Side-chain edits in a minibinder against Haemophilus TusA

The surface this binder covers on its target, a TusA family sulfurtransferase from Haemophilus, is made of a short loop and the helix that follows it. The loop presents tyrosine, arginine, cysteine and proline. The helix begins with a hydrophobic patch of methionine, leucine and isoleucine and becomes more polar toward its far end.

Target sequence: MQTYSLDLTGYRCPMPLLIAKQTFINCSKPSQFCLLLNIESYIDIKQLCKNLAIDILDESQNNQQIRMLLKVNR

Starting minibinder, 73 residues: SSPAETLRVLNLFITYTRAVREGRPLRVVREAKRAAREELERVSEDNARDIEMFLAYLEAEEREVEEEERRNQ

A model of the two together, with the target as the first chain:
Amino acid sequence: MQTYSLDLTGYRCPMPLLIAKQTFINCSKPSQFCLLLNIESYIDIKQLCKNLAIDILDESQNNQQIRMLLKVNR
Amino acid sequence: SSPAETLRVLNLFITYTRAVREGRPLRVVREAKRAAREELERVSEDNARDIEMFLAYLEAEEREVEEEERRNQ
């Protein structure tokens, strides 16, 4: 199973959501993603995971950034 | 939507975000708007909604760049 890193901290809302959504939809097999995001995108990404039935395996916050480990079950 | 369409939509978003990493010139924002409008005519309804959100974002980006350029004259 492949783990991908996706750094979304350089973008303002809603670009992290749009990029993450299309990335996950393009998965053709079970994959893990390590996302790095600014805290203002956290709610959008949590809702996306709920809508797409993506498992949140881990999350941590360092200052204004959040790191999430996600499992996309395609 | 097809896998090819979904990849084109992802590339539309990624191309812009990479192009503006070190600056946000007005020409790049406007080029992204043209590309997004062109793609909007070709995609399924579910992707059209995401591209419309991208277009709204680009319109705000364009207004910010125009205001910044006005202040710097």
């Amino acid at each position: 199973m492949q783990t991908y890193s996706l750094d979304l901290t350089g973008y303002r809302c809603p670009m992290p959501l749009l990029i993450a959504k299309q990335t996950f939809i393009n998965c053709s097999k079970p994959s893990q993603f390590c996302l790095l995001l600014n805290i203002e995108s956290y709610i959008d990404i949590k809702q996306l995971c709920k809508n797409l039935a993506i498992d949140i395996l881990d999350e941590s916050q360092n200052n204004q950034q959040i790191r999430m480990l996600l499992k996309v079950n395609r | 939507s097809s896998p090819a369409e979904t990849l084109r939509v992802l590339n539309l978003f990624i191309t812009y975000t990479r192009a503006v990493r070190e600056g946000r010139p007005l020409r790049v924002v406007r080029e992204a708007k043209r590309a997004a409008r062109e793609e909007l005519e070709r995609v399924s309804e579910d992707n059209a909604r995401d591209i419309e959100m991208f277009l709204a974002y680009l319109e705000a980006e364009e207004r910010e760049v125009e205001e910044e350029e006005r202040r710097n004259q």

The binder lays its helices 1 and 3 across this surface. All structures here are predicted, and the binding outcomes are calculated from those models, not measured. Each step edits the best design so far, called the incumbent, and an edit is carried forward only if the variant scores above it.

1. A60R changes a helix 3 alanine that has no consistent contact with the target. The edit is predicted to improve binding and enters the incumbent. The new arginine donates a hydrogen bond to the backbone of target C13. The likely benefit is reach, since a long polar side chain can span a gap to the loop that a methyl group leaves open.

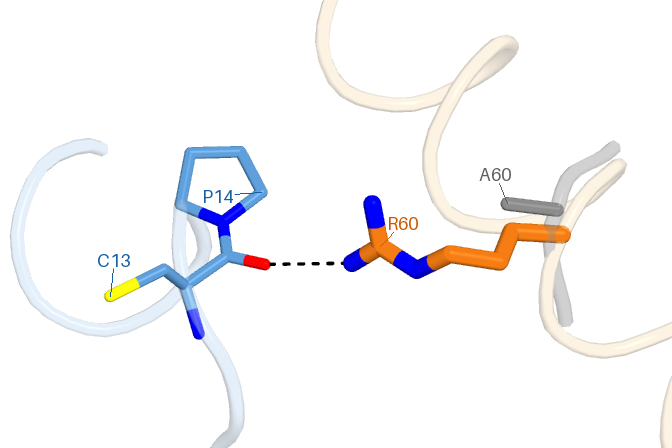
A60R beside target C13 and P14, with the old side chain in gray, the new one in orange and target residues in blue. Only one of the repeated predictions is pictured each time, with dashes for its possible hydrogen bonds; only those that persist from model to model count as bonds in the text.

2. R21K replaces a helix 1 arginine that rests against target G10 and Y11. The variant scores about level with the incumbent and is not kept. Lysine retains the charge but makes no lasting contact with the target, which suggests that the arginine's packing here contributes little.

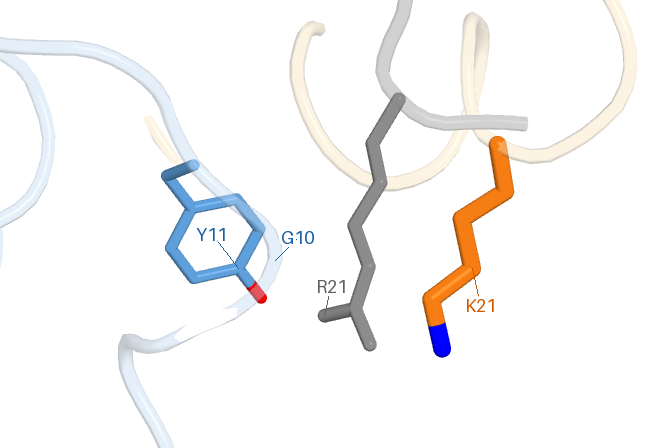
R21K with target G10 and Y11.

3. Y57L alters the helix 3 tyrosine lying against target P14 and M15. It is predicted to impair binding severely, so the tyrosine stays. The variant cannot be placed on the target with confidence, leaving no new contacts to interpret. A plausible reason is that the shorter, branched leucine cannot supply the flat face that a ring offers to proline and methionine.

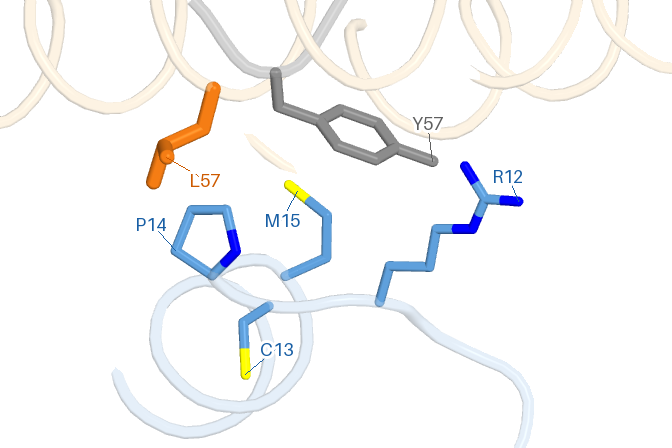
Y57L overlaid on the earlier design's pose, with target R12, C13, P14 and M15.

4. T6R edits the start of helix 1, where threonine touches target I25 and N26 and has a backbone hydrogen bond with the latter. The calculation favors the variant, which becomes the incumbent. Arginine keeps that bond and the packing against target I25, and adds a hydrogen bond to the I25 backbone. Binder L7 also gains a backbone hydrogen bond with target N26. These added bonds probably secure this end of the interface.

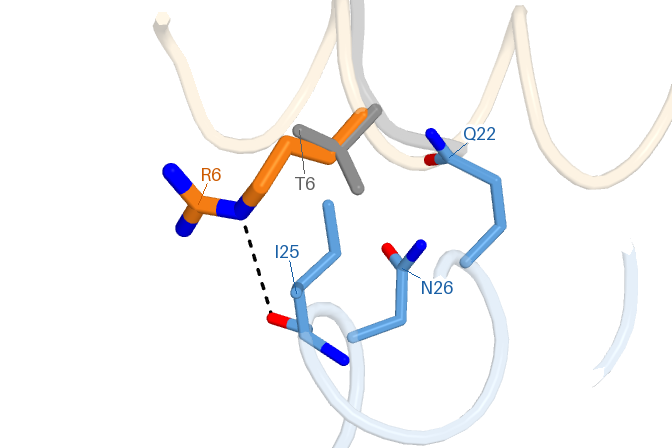
T6R with target Q22, I25 and N26.

5. I14L swaps a helix 1 isoleucine that only grazes target I19 for its isomer. The edit is predicted to be harmless, but brings no gain and is left out. Leucine does settle against target I19, so either hydrophobic shape appears adequate here.

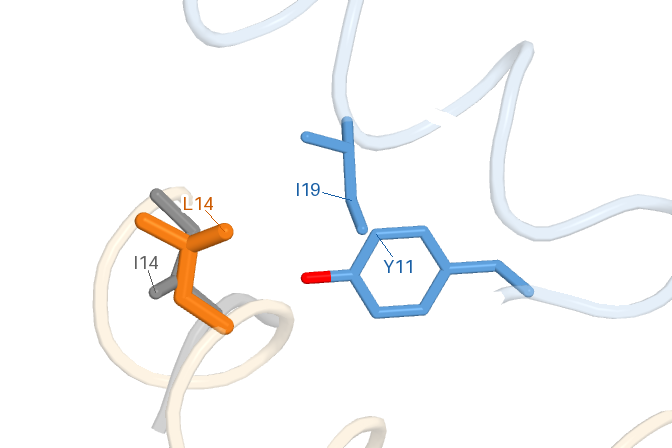
I14L with target Y11 and I19.

6. F13L changes the helix 1 phenylalanine nestled among target M15, L18 and Q22. The variant scores far below the incumbent and is dropped. The prediction yields no reliable bound arrangement. Since leucine is also hydrophobic, the likely loss is the size and flat shape with which the ring fills the middle of the site.

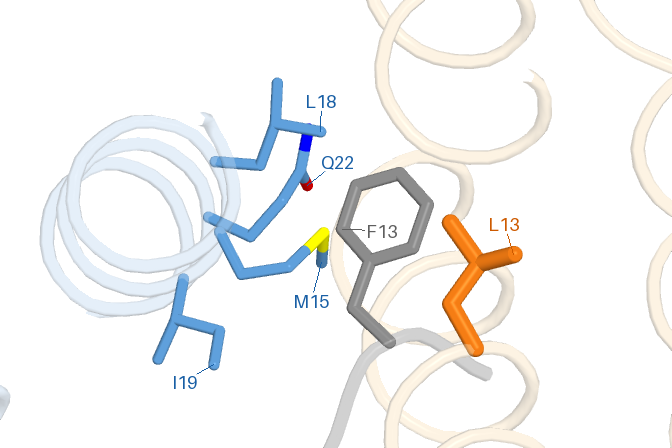
F13L overlaid on the earlier design's pose, with target M15, L18, I19 and Q22.

7. T17A trims a helix 1 threonine that contacts target Y11 and M15. Predicted binding is essentially unchanged, and the incumbent stands. Alanine touches only target Y11. Elsewhere, binder F54 picks up target L18, binder F13 loses target M15, and binder R21 no longer sits against the like-charged target R12. These shifts may offset one another, and the threonine hydroxyl seems dispensable.

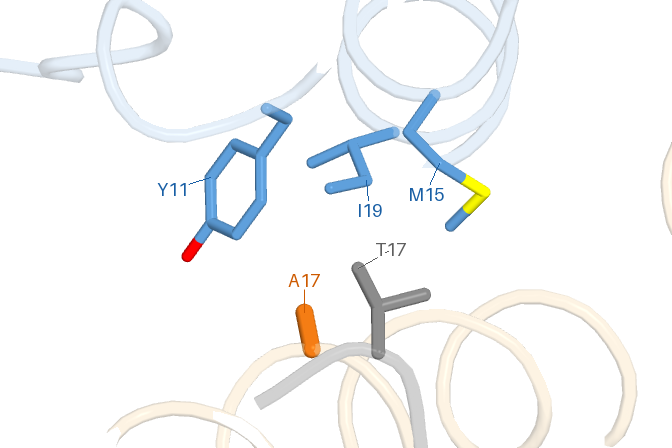
T17A with target Y11, M15 and I19.

8. Y16G/T17A combines the same trimming, beside target Y11 and M15, with removal of the neighboring binder tyrosine, which has no regular target contact. The pair is predicted to be helpful, and both edits are carried forward. Alanine now touches both target Y11 and M15, and binder R18 also reaches target Y11. Binder R21 leaves target R12, packs against target G10 and hydrogen bonds to target Y11. Because T17A alone is neutral, the gain appears to need Y16G, either by itself or in combination. Removing the bulky ring may let helix 1 sit better against the loop, but any effect is indirect, as the glycine makes no contact of its own.

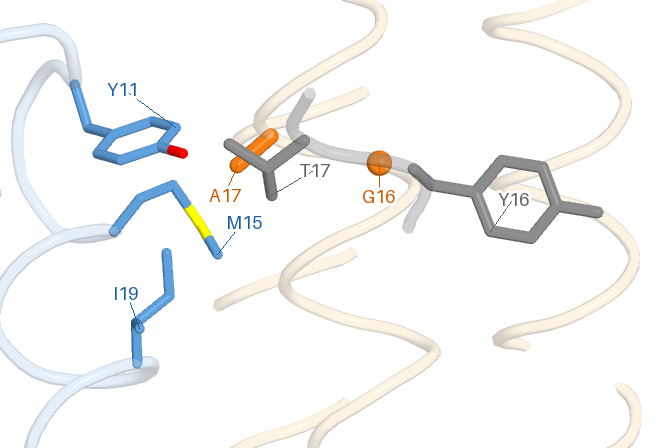
Y16G/T17A with target Y11, M15 and I19.

9. E64K reverses the charge of a helix 3 glutamate that forms a salt bridge with target R12. The calculation shows no real preference, so glutamate is retained. Lysine finds no partner, and the bridge from binder E61 to the same arginine disappears too. These ion pairs evidently count for little in the model, perhaps because water competes well for charges at an interface's rim.

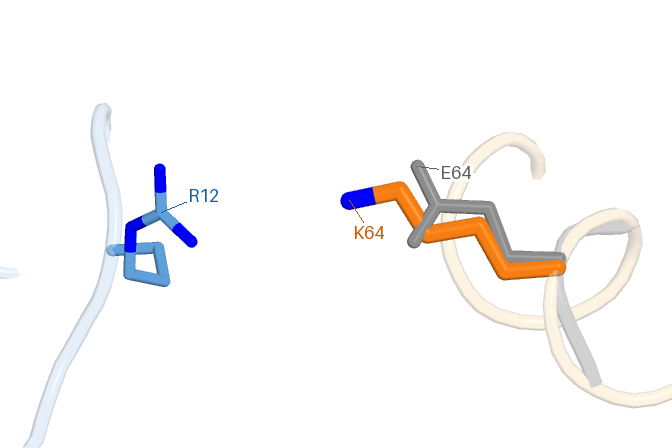
E64K with target R12.

10. N47I puts a hydrophobic residue in place of a helix 3 asparagine that hydrogen bonds to target Q22. The variant scores on a par with the incumbent and is set aside. Isoleucine loses the bond and adds no contact in return, implying that this bond is optional.

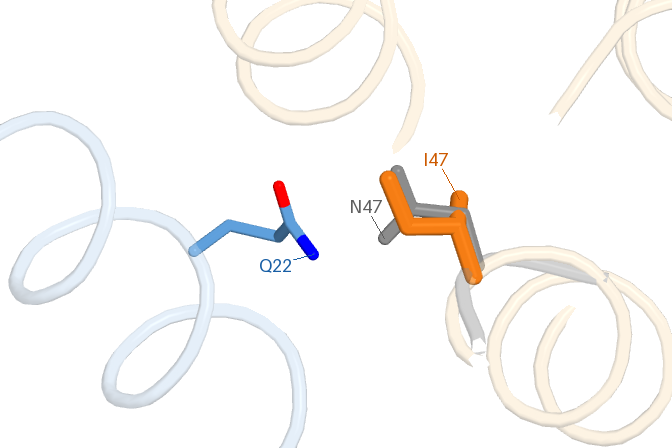
N47I with target Q22.

11. V9N/F13W changes two helix 1 residues: a valine touching target Q22, and the phenylalanine against target M15, L18 and Q22. The pair is strongly disfavored by the calculation, and neither edit is kept. Asparagine still meets target Q22. Tryptophan retains target M15 and L18, trades Q22 for I19 and hydrogen bonds to the L18 backbone. Meanwhile, binder L7 and R21 lose their hydrogen bonds to target N26 and Y11, respectively, and binder L10 loses target T23. The larger ring may lever the helix out of position, but the polar asparagine could also be costly, and this step cannot separate the two.

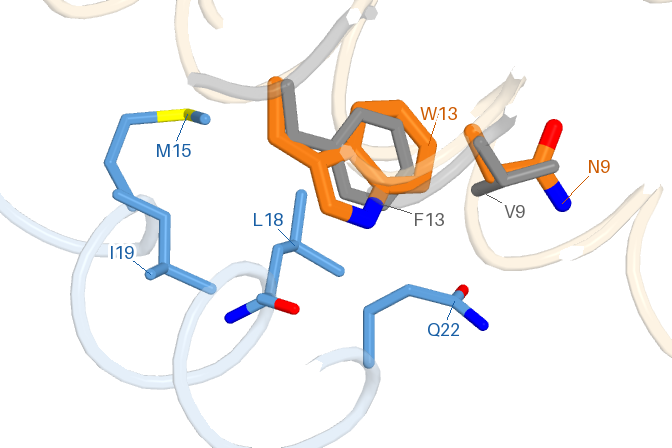
V9N/F13W with target M15, L18, I19 and Q22.

12. R21A shortens the binder arginine that now lies against target G10 and Y11 and hydrogen bonds to the tyrosine. The edit is predicted to be harmless, though not helpful, and arginine remains. Alanine keeps only a contact with target Y11. As with lysine in step 2, the arginine's extra interactions look expendable.

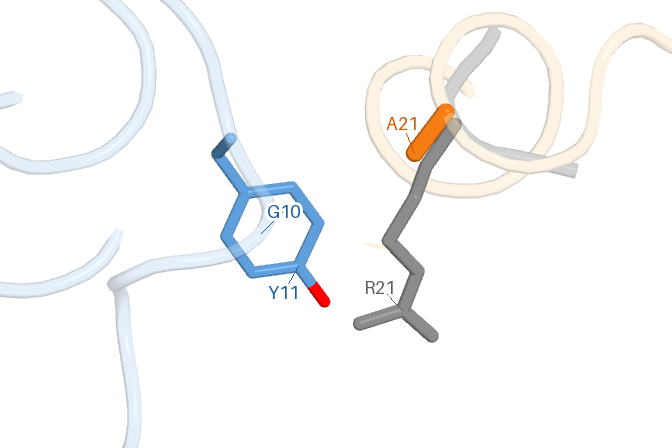
R21A with target G10 and Y11.

13. R49E reverses a charge on helix 3 at a position with no persistent target contact. The variant scores about the same and is not adopted. Glutamate does not engage the target either, which probably explains the indifference.

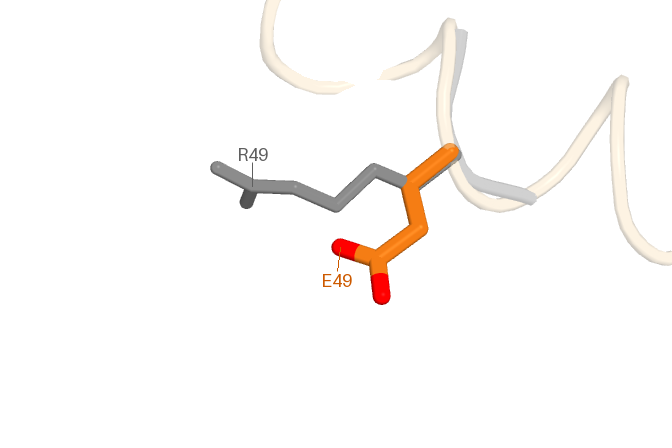
R49E, with no target residue near enough to be drawn.

14. D46E lengthens a helix 3 aspartate, also out of regular contact with the target, by one methylene. The calculation neither favors nor disfavors it, and the incumbent is unchanged. The longer side chain still finds no partner and carries the same charge, so little effect would be expected.

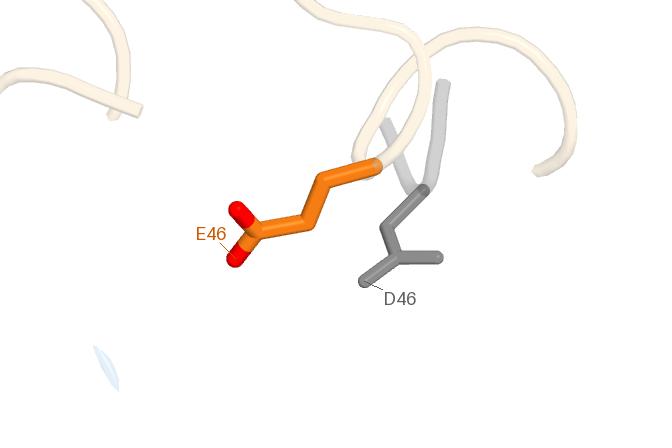
D46E, with no target residue within drawing range.

15. A17N introduces an amide where the binder's alanine sits against target Y11 and M15. It is predicted to be very harmful and is rejected. Asparagine touches the same two residues, but binder R18 loses its contact with target Y11. The contacts alone hardly explain so large a drop. Possibly the amide crowds a tight space and is partly buried without a hydrogen bond partner.

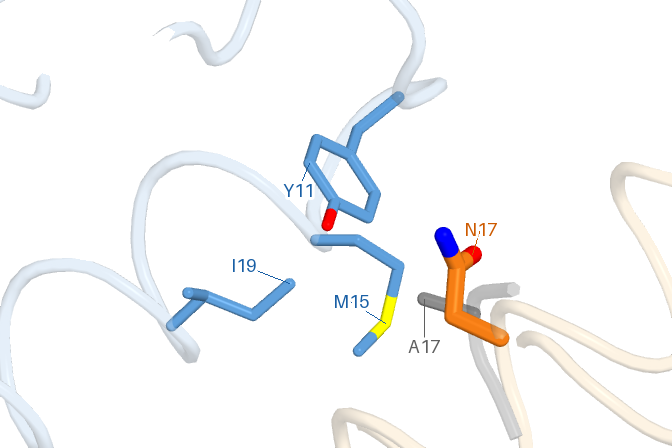
A17N with target Y11, M15 and I19.

16. L10Q makes a polar residue of the helix 1 leucine lying across target Q22, T23 and N26. The variant roughly ties with the incumbent, so leucine stays. Glutamine packs against target Q22 and hydrogen bonds to T23 and N26, while binder L7 loses its backbone bond with target N26. The new bonds may simply compensate for that loss and the reduced packing.

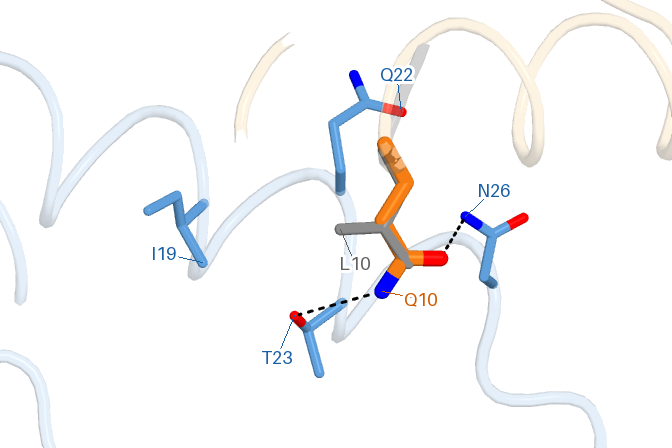
L10Q with target I19, Q22, T23 and N26.

17. Y57F removes the hydroxyl from the binder tyrosine that covers target P14 and M15. Predicted binding holds steady, and the edit is not carried forward. Phenylalanine preserves both contacts. Set beside the leucine of step 3, this points to the aromatic ring as the feature that matters.

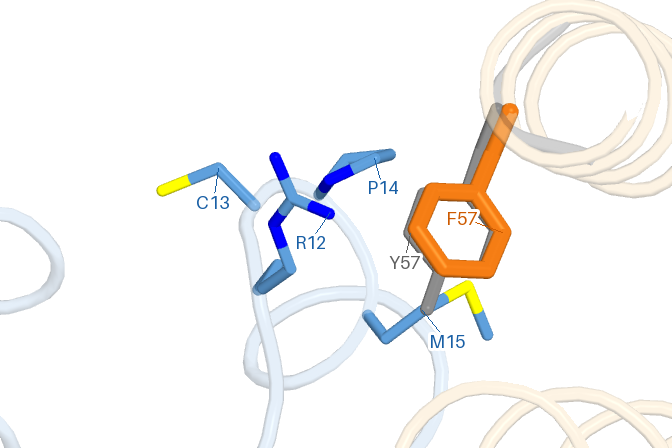
Y57F with target R12, C13, P14 and M15.

18. A17L places a larger hydrophobic side chain at the binder alanine facing target Y11 and M15. The variant scores far below the incumbent and is discarded. Leucine keeps both contacts and adds target I19, yet binder R18 again parts from target Y11. With polar asparagine and nonpolar leucine both strongly disfavored, and threonine level with alanine in step 7, the likely problem is a side chain that projects too far from the helix.

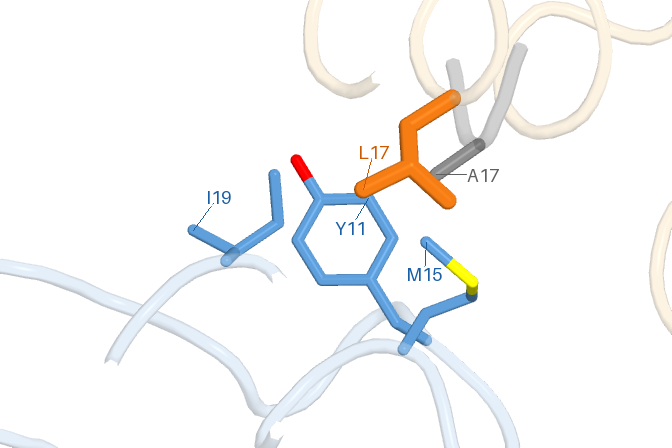
A17L with target Y11, M15 and I19.

The best design overall is the incumbent from step 8. It carries T6R/Y16G/T17A/A60R, scores far above the start and has a confidently predicted interface.

Final sequence: SSPAERLRVLNLFITGARAVREGRPLRVVREAKRAAREELERVSEDNARDIEMFLAYLEREEREVEEEERRNQ

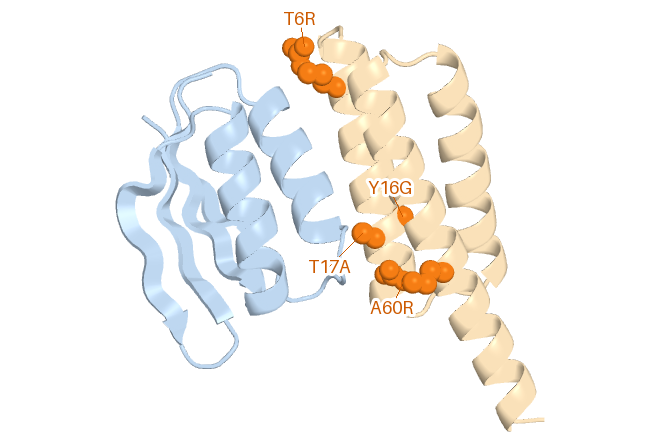
The whole final complex, with the target in pale blue, the binder in pale orange and side chains that differ from the start as orange spheres.

For this target, the predictions favor a binder built around two aromatic side chains: phenylalanine at position 13 against target M15, L18 and Q22, and tyrosine or phenylalanine at 57 over target P14 and M15. They favor a short residue at binder position 17, with alanine next to glycine at 16 the best combination tried. At opposite ends of the site, they reward arginines at binder positions 6 and 60 that reach the target backbone at I25 and C13. Binder D50, M53 and F54 complete the modelled core, with D50 pairing with target K21, but no edit tests them.

The calculation tolerates the alternatives tried at binder positions 10, 14, 21, 46, 47, 49 and 64, even where a hydrogen bond or salt bridge is lost. The changes to avoid, on these predictions, are leucine in place of either aromatic ring, asparagine or leucine at position 17, and the V9N/F13W combination.